A nanobody on a helical bacterial protein: what the modelled interface rewarded

The story began with a leucine. It sat at the very end of a helix, where the chain turned into a loop, and it was the greasy centre of the site that our binder was meant to cover. Around it lay small alanines and threonines, a scatter of acidic side chains and, at one edge, a single tyrosine. The protein was a DUF1127 domain-containing protein from Rhodobacterales, and the binder was a nanobody, a single antibody domain. These effects were all computed: both the structures and the outcomes came from prediction at the binding interface, not from measurement.

The target sequence was: MAFTVSTPSIFRPTFADILRAKFDDVKTAIAQRRTYKATFNELAVLSNRELADLGIFRCDIKRIALEAAYGA
The starting nanobody, numbered sequentially along its chain, was: QVQLQESGGGLVQAGGSLRLSCAASGSPGHPVIVTWYRQAPGKQREWVATMIGEYYEQYASSVEGRFTLSRDNAKNTVYLQMNSLKPEDTAVYYCNLRQNGREYWGQGTQVTVSS

A model of the two together, with the target as the first chain:
Amino acid sequence: MAFTVSTPSIFRPTFADILRAKFDDVKTAIAQRRTYKATFNELAVLSNRELADLGIFRCDIKRIALEAAYGA
Amino acid sequence: QVQLQESGGGLVQAGGSLRLSCAASGSPGHPVIVTWYRQAPGKQREWVATMIGEYYEQYASSVEGRFTLSRDNAKNTVYLQMNSLKPEDTAVYYCNLRQNGREYWGQGTQVTVSS
């Protein structure tokens, strides 16, 4: 390369980089909460037979919805 | 109206692999629960695997360790990777989606495993 573009170190984020990361964190948290609520509500309205058809026990619905939204 | 299309079935020898796809089209919303079922001729439909959200997966004991769920959110598609196939896995495989209190079924894709 005939000349080098001087770039900041990846360990020295700009103020704009910090704000973008925080905005992305908020977007992620909102999406995860929506996924949790939608999942819980979808499972909670099912009968015990319908849950068994999915391989699920009613006592596990909250744990499953948390896992579905946030991971293990 | 939401439509589901299964694909990826076919004829394969025992020990082989196939990857099934379940693609949602029409008005693809946020999928909550995707379930694979299968039905062999003359038998009742059998639960195979369930994917809930992004991270929850559960498998029937008969397929655990051999079948793996995955997803591509950009394509609104869920996959079932089927490895180490056995003649007992021969069936029509159906994809089911539950979303917003509604249930949708695909038409099914035939999987045939020869010995």

That leucine was the target's Leu54. In the starting model, the binder's Ile33, Thr35 and Trp47 lay against it, and the side chain of Thr50 hydrogen-bonded to its backbone. Binder Val32 covered target Ala38, Thr39 and Glu42, while Ile52 reached Thr39, Leu43 and Ala68. In the second binding loop, Tyr55 covered Ala69, Tyr70 and Gly71, and its neighbour Tyr56 covered Ile64, Glu67 and Ala68. In the third loop, Arg98 formed a salt bridge with target Glu50, and the backbones of Asn100 and Gly101 hydrogen-bonded to Glu42. Each candidate below was compared with the best design so far, which I call the baseline.

The first candidate carried p.Ile33Leu, in the first binding loop. On the target: probable wash, by prediction, so the baseline stayed. Isoleucine had rested against target Leu43 and Leu54, and leucine met the same pair more lightly. The two side chains are similar in size and equally greasy, which may be why little changed.

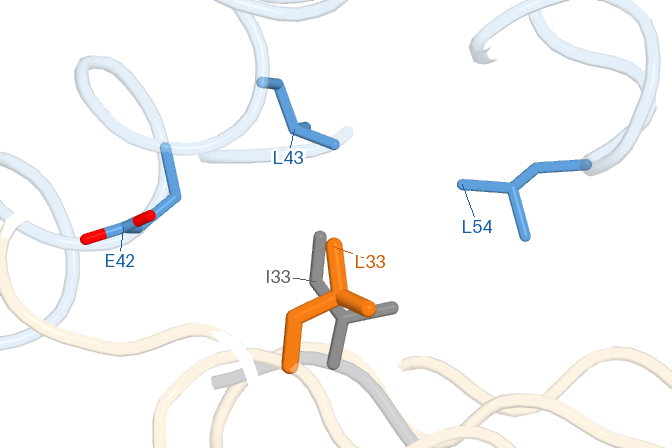
p.Ile33Leu, with the old side chain in gray, the new one in orange and target residues Glu42, Leu43 and Leu54 in blue. In every panel, a dashed line is a polar contact in that particular model; the text counts only contacts that most of the models share.

The next candidate was p.Ile33Leu/p.Tyr56Phe/p.Arg98Glu. In the presence of these changes, predicted binding to the target appeared greatly diminished, and the baseline stayed. The model gave no trustworthy placement for any of the three new residues. The likeliest problem was charge: Arg98 had paired with acidic Glu50, and a glutamate there would be repelled. Still, the changes came together, so the loss could not be assigned.

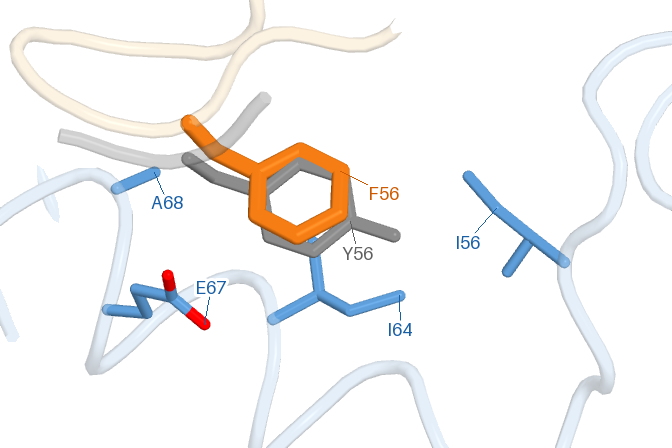
p.Tyr56Phe, with target residues Ile56, Ile64, Glu67 and Ala68.

Then came p.His30Pro/p.Ile33Leu/p.Gln58Asn. Under this variant, interaction with the target was predicted to be unaffected, and the baseline was kept. Residue 30 had no steady contact before or after. Leu33 still covered Leu43 and Leu54, and Asn58 kept the side-chain hydrogen bond to the backbone of target Gly55, plausibly because asparagine carries the same amide group as glutamine.

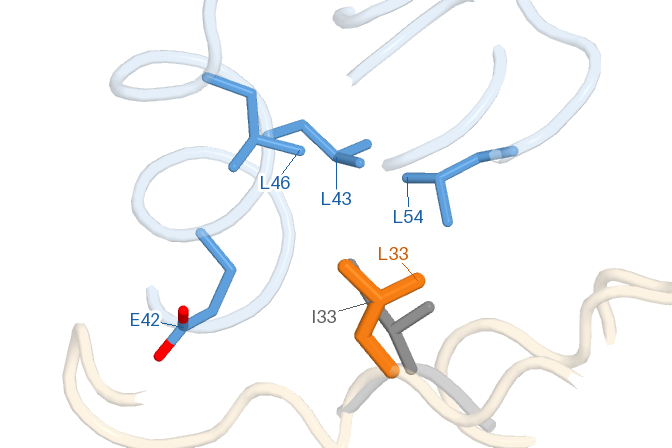
p.Ile33Leu, with target residues Glu42, Leu43, Leu46 and Leu54.

The following candidate was p.Tyr55Asp/p.Arg98Asp/p.Arg102Tyr. On the target: probable severe impairment, as modelled, and the baseline stood. Tyr55 had covered Ala69, Tyr70 and Gly71, and Arg98 had held Glu50; the replacements could not be placed reliably. Swapping a broad ring and a positive charge for two small acids probably suited this partly acidic surface badly, though the shares of blame remained unknown.

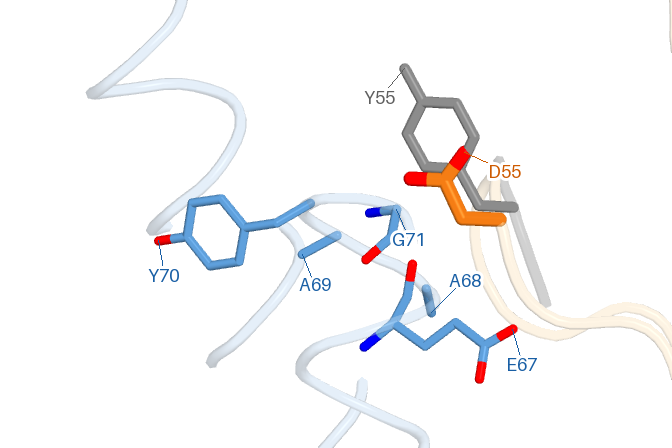
p.Tyr55Asp, laid onto the earlier design's pose, with target residues Glu67, Ala68, Ala69, Tyr70 and Gly71.

Next, p.Tyr56Trp was tried alone. In the presence of this change, predicted binding to the target appeared unaffected, so the baseline stayed. Tryptophan kept the tyrosine's contacts with Ile64, Glu67 and Ala68 and added target Ile56, while binder Ile33 let go of Leu54. One large aromatic side chain had replaced another, which would fit the even result.

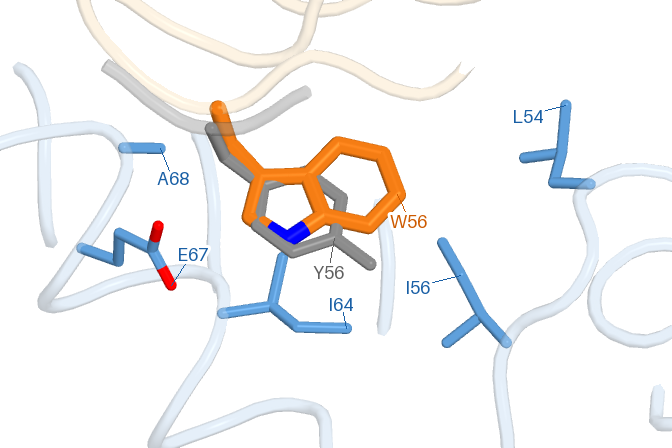
p.Tyr56Trp, with target residues Leu54, Ile56, Ile64, Glu67 and Ala68.

The next candidate was p.Gln99Gly, in the third loop. Under this variant, interaction with the target was predicted to be unaffected, and the baseline did not move. Glutamine had only grazed target Glu42, and so did glycine. With so little contact at stake, the side chain probably mattered little.

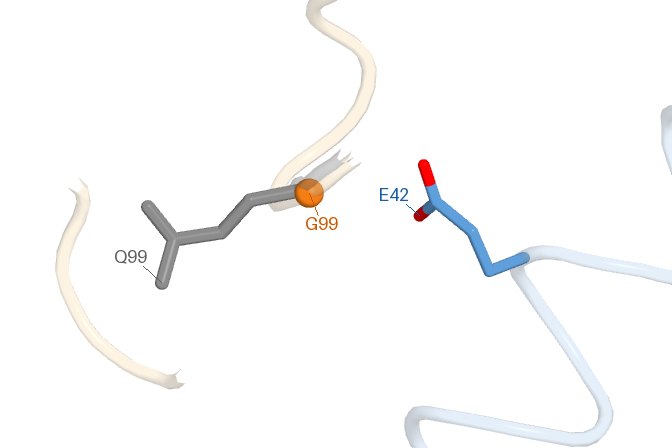
p.Gln99Gly, with target residue Glu42.

We then looked at p.His30Tyr/p.Val32His/p.Tyr56Ile. On the target: probable impairment, by prediction, and the baseline remained. Val32 had covered Ala38, Thr39 and Glu42, and Tyr56 had covered Ile64, Glu67 and Ala68, but none of the new side chains settled into a dependable position. Isoleucine lacks the tyrosine's broad ring, a possible factor, although the trio did not isolate it.

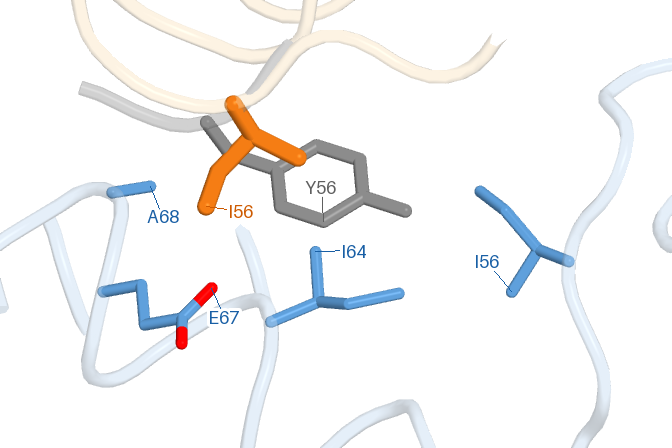
p.Tyr56Ile, with target residues Ile56, Ile64, Glu67 and Ala68.

The next candidate, p.Arg102Ser, changed the third loop away from the contact surface. In its presence, predicted binding to the target appeared unaffected, and the baseline was retained. Neither arginine nor serine touched the target steadily, which would explain the quiet result. Trp47 gained a side-chain hydrogen bond to the backbone of Leu54, without visible benefit.

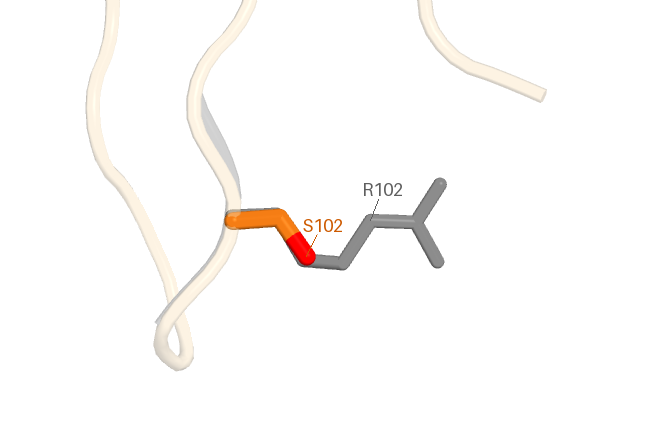
p.Arg102Ser, where no target residue is close enough to be drawn.

Now p.Tyr56Leu, on its own. Under this variant, interaction with the target was predicted to be disfavoured, and the baseline stayed. The tyrosine's contacts with Ile64, Glu67 and Ala68 gave way to a leucine the model could not position with any assurance. Leucine is greasy but has no flat aromatic ring, and that may be what was missed.

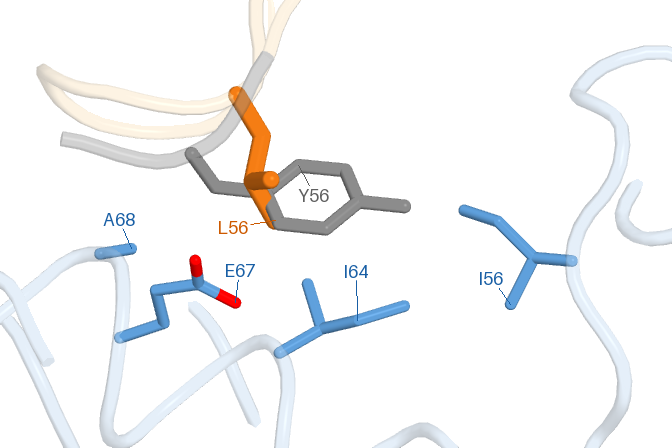
p.Tyr56Leu, with target residues Ile56, Ile64, Glu67 and Ala68.

The next candidate was p.Glu54Pro, in the second loop. On the target: probable improvement, as computed, and this design became the new baseline. The backbone of Glu54 had paired with that of target Ala68; Pro54 instead lightly brushed Thr35 and Ala68. The direct contacts did not explain the gain. Removing a negative charge from a face that also held Glu67 may have helped.

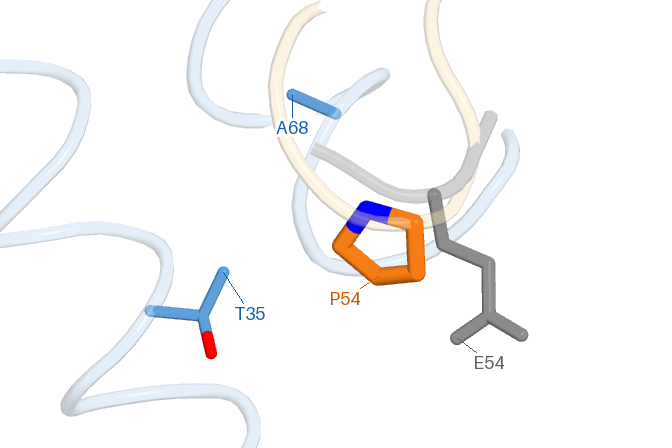
p.Glu54Pro, with target residues Thr35 and Ala68.

On that baseline we placed p.Pro54Ala/p.Tyr55Ile/p.Asn100Leu. In the presence of these changes, predicted binding to the target appeared greatly diminished, so Pro54 was kept. Tyr55 now made the backbone pairing with Ala68 and also covered Ala68, Ala69, Tyr70 and Gly71, while the backbone of Asn100 held Glu42. No replacement had a reliable placement. Losing the tyrosine's ring was a plausible cause, but not an isolated one.

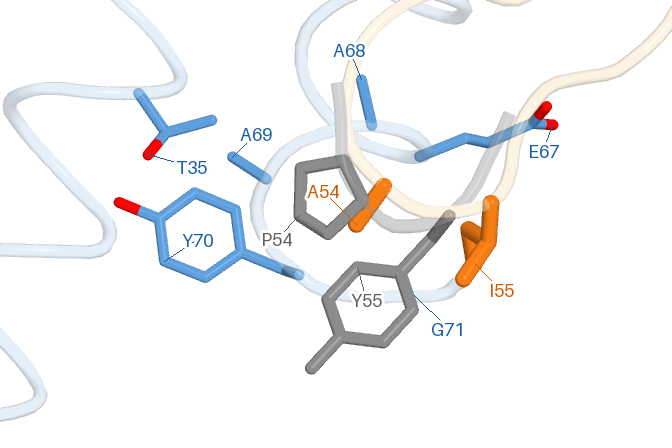
p.Tyr55Ile and p.Pro54Ala, with target residues Thr35, Glu67, Ala68, Ala69, Tyr70 and Gly71.

Then came p.Gly53His/p.Tyr55Val/p.Tyr56Phe. Under this variant, interaction with the target was predicted to be strongly disfavoured, and the baseline held. His53 only skimmed Thr39 and Ala68. Val55 kept faint touches on Glu67 and Gly71, where tyrosine had covered a wider patch, and Phe56 kept only Ile64. The smaller valine probably left surface uncovered, though the three changes could not be separated.

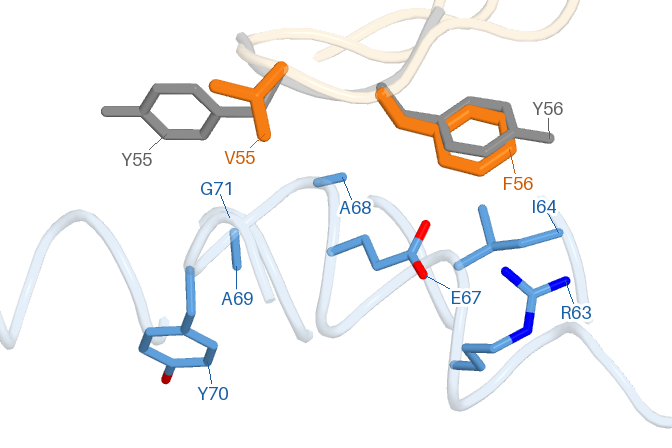
p.Tyr55Val and p.Tyr56Phe, with target residues Arg63, Ile64, Glu67, Ala68, Ala69, Tyr70 and Gly71.

The following candidate was p.Tyr56Arg. On the target: probable impairment, by prediction, and the baseline stayed. Arginine still touched Ile64 and Ala68 and even formed a salt bridge with Glu67. But it also sat close to the target's own Arg63, and that repulsion, with the loss of an aromatic ring, may have outweighed the new pairing.

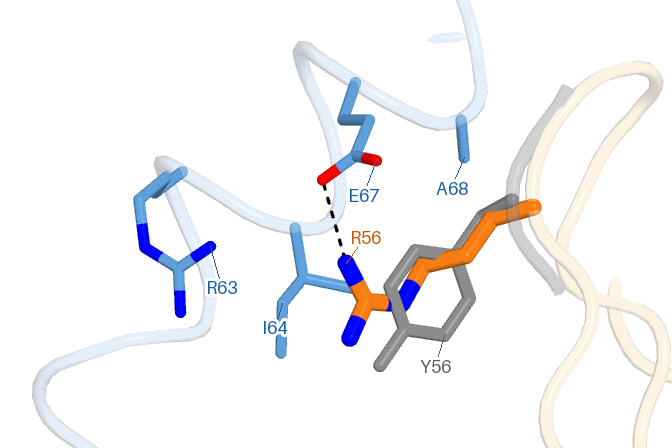
p.Tyr56Arg, with target residues Arg63, Ile64, Glu67 and Ala68.

Next was p.Gly53Ala, a single added methyl group. In its presence, predicted binding to the target appeared enhanced, and Ala53 joined Pro54 in the new baseline. Glycine had grazed Ala68; alanine lightly met Thr35 and Ala68, perhaps adding a little apolar surface. Nearby, Pro31 reached Ala38 and Trp47 engaged the Leu54 backbone and Gly55, while Val32 lost Thr39 and Glu42 and Arg98 lost Leu46.

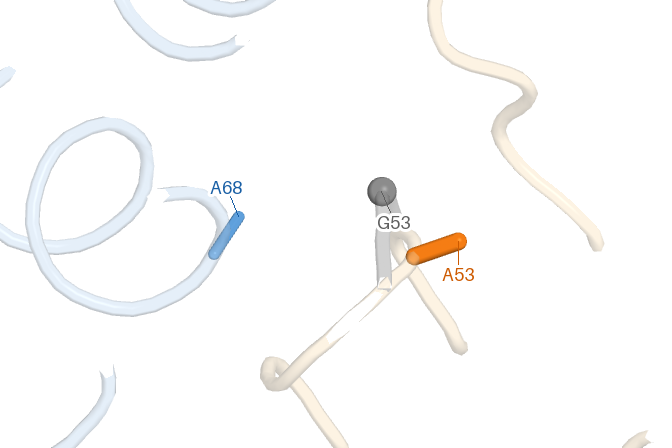
p.Gly53Ala, with target residue Ala68.

We then tested p.Pro31Ala/p.Gln58Asn/p.Glu103Gln. Under this variant, interaction with the target was predicted to be favoured, and all three changes entered the baseline. The contacts did not explain why. Pro31 had covered Thr35 and Ala38, whereas Ala31 held nothing steadily; Asn58 merely grazed Gly55; and residue 103 lacked steady contact throughout. The gain belonged to the set.

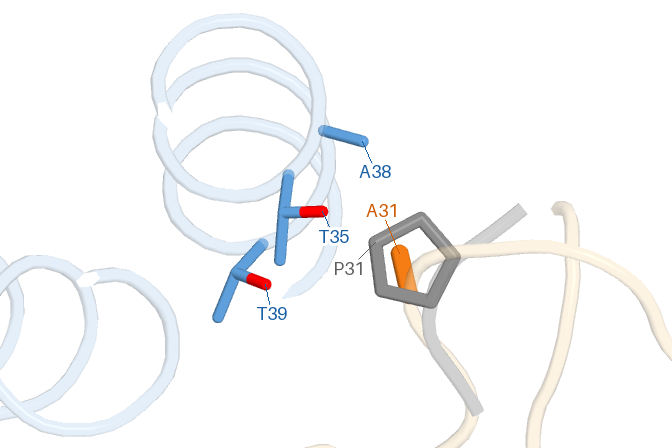
p.Pro31Ala, with target residues Thr35, Ala38 and Thr39.

The next candidate was p.His30Lys/p.Ile52Leu/p.Arg98Pro. On the target: probable severe impairment, as modelled, and the baseline stayed. Lys30 barely reached Ala38, and Leu52 kept the isoleucine's contacts with Thr39, Leu43 and Ala68. Arg98, however, had bridged to Glu50 and lain against Leu54, while Pro98 only skimmed Glu42. Losing that positive charge was the likeliest culprit, though not a proven one.

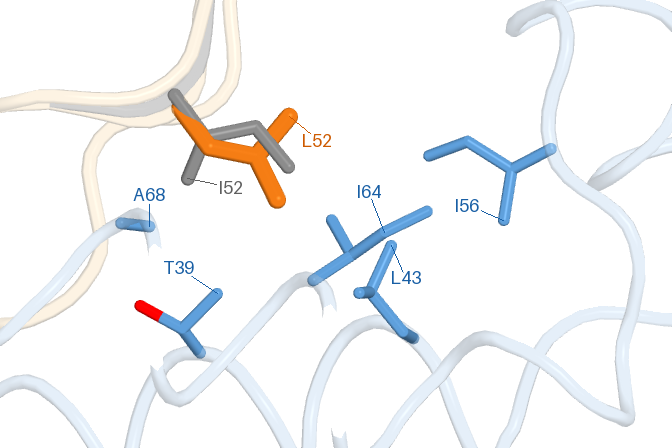
p.Ile52Leu, with target residues Thr39, Leu43, Ile56, Ile64 and Ala68.

Then we returned to the second loop with p.Tyr56Met. In its presence, predicted binding to the target appeared greatly diminished, and the baseline was unchanged. The tyrosine's hold on Ile64, Glu67 and Ala68 was replaced by a methionine with no dependable position. Methionine is long and greasy but not aromatic, which may have counted against it.

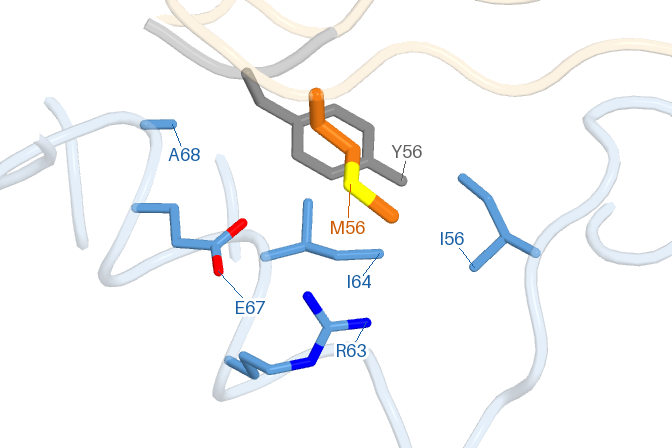
p.Tyr56Met, with target residues Ile56, Arg63, Ile64, Glu67 and Ala68.

The next candidate was p.Glu57Ala/p.Asn100Asp/p.Gly101Tyr. Under this variant, interaction with the target was predicted to be favoured, and all three changes were carried forward. Residue 57 had no steady contact either way, and Asp100 gave up its backbone hydrogen bond to Glu42 for a light touch. Tyr101 kept its own backbone bond to Glu42 and newly covered Asn41, Glu42 and Val45. That added aromatic surface probably helped, although the trio was never split.

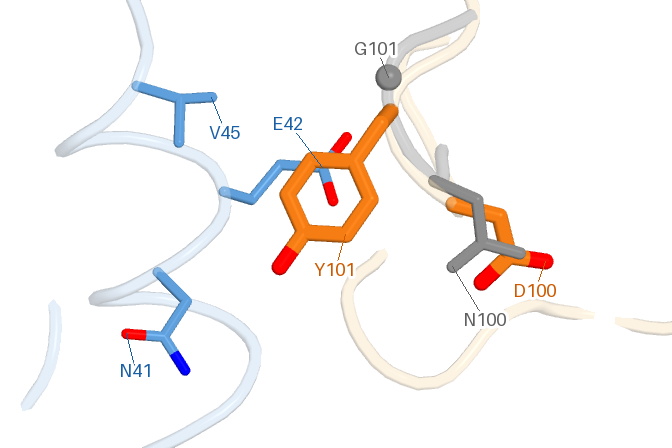
p.Gly101Tyr and p.Asn100Asp, with target residues Asn41, Glu42 and Val45.

Against that baseline stood p.Tyr56Thr. On the target: probable severe impairment, by prediction, and Tyr56 stayed. Threonine kept Ile64 and hydrogen-bonded to Glu67, but no longer covered Ala68. Ile52 also lost Thr39 and Ala68, and Tyr55 lost its backbone pairing with Ala68. Threonine was probably too small to fill the tyrosine's place.

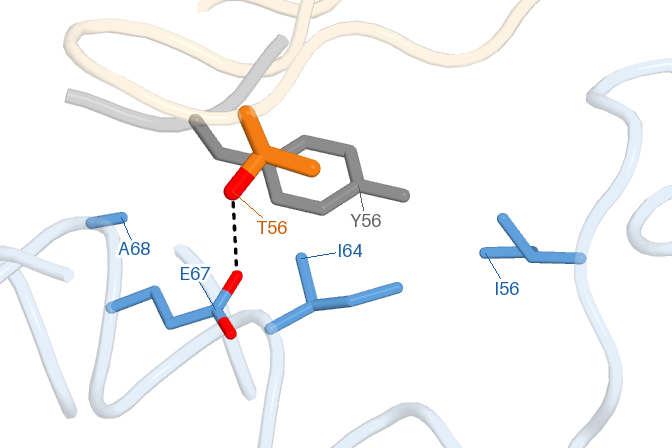
p.Tyr56Thr, with target residues Ile56, Ile64, Glu67 and Ala68.

The best design overall was therefore the one that joined p.Pro31Ala, p.Gly53Ala, p.Glu54Pro, p.Glu57Ala, p.Gln58Asn, p.Asn100Asp, p.Gly101Tyr and p.Glu103Gln. Its predicted binding was far better than that of the starting nanobody.

The final sequence was: QVQLQESGGGLVQAGGSLRLSCAASGSPGHAVIVTWYRQAPGKQREWVATMIAPYYANYASSVEGRFTLSRDNAKNTVYLQMNSLKPEDTAVYYCNLRQDYRQYWGQGTQVTVSS

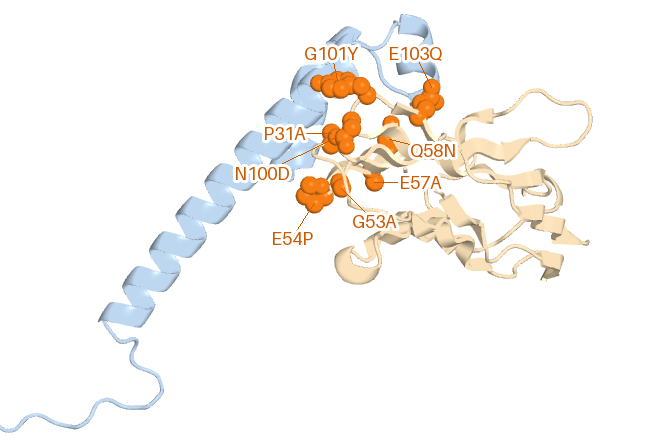
The whole final complex, with the target in pale blue, the binder in pale orange and the side chains that differ from the start as orange spheres.

So what did this target want from a binder? The clearest lesson came from position 56, beside Ile64, Glu67 and Ala68. The predictions favored a large aromatic side chain there: tryptophan matched tyrosine, while leucine, methionine, threonine and arginine each did worse alone. Phenylalanine appeared only in losing combinations, so it stayed unresolved. At position 55, tyrosine covered the edge around Ala69, Tyr70 and Gly71; aspartate, isoleucine and valine all failed, but always in company.

Around Leu54, the predictions favored greasy contact from position 33, where isoleucine and leucine were interchangeable. Thr35, Trp47 and Thr50 also served that patch but were never varied. At position 98, keeping arginine looked prudent near Glu50, since glutamate, aspartate and proline all featured in large losses, again never alone. In the final model, that arginine lay against Leu46 and Leu54, and its salt bridge was no longer among the predicted contacts. Tyrosine at 101 looked useful over Asn41, Glu42 and Val45, with its credit shared.

Small changes at the loop's turn, alanine at 53 and proline at 54, were each favored on their own. Positions 99 and 102 tolerated change. The things to avoid, as far as these predictions go, were shrinking the aromatic at 56, and risking acidic residues at 55 or 98.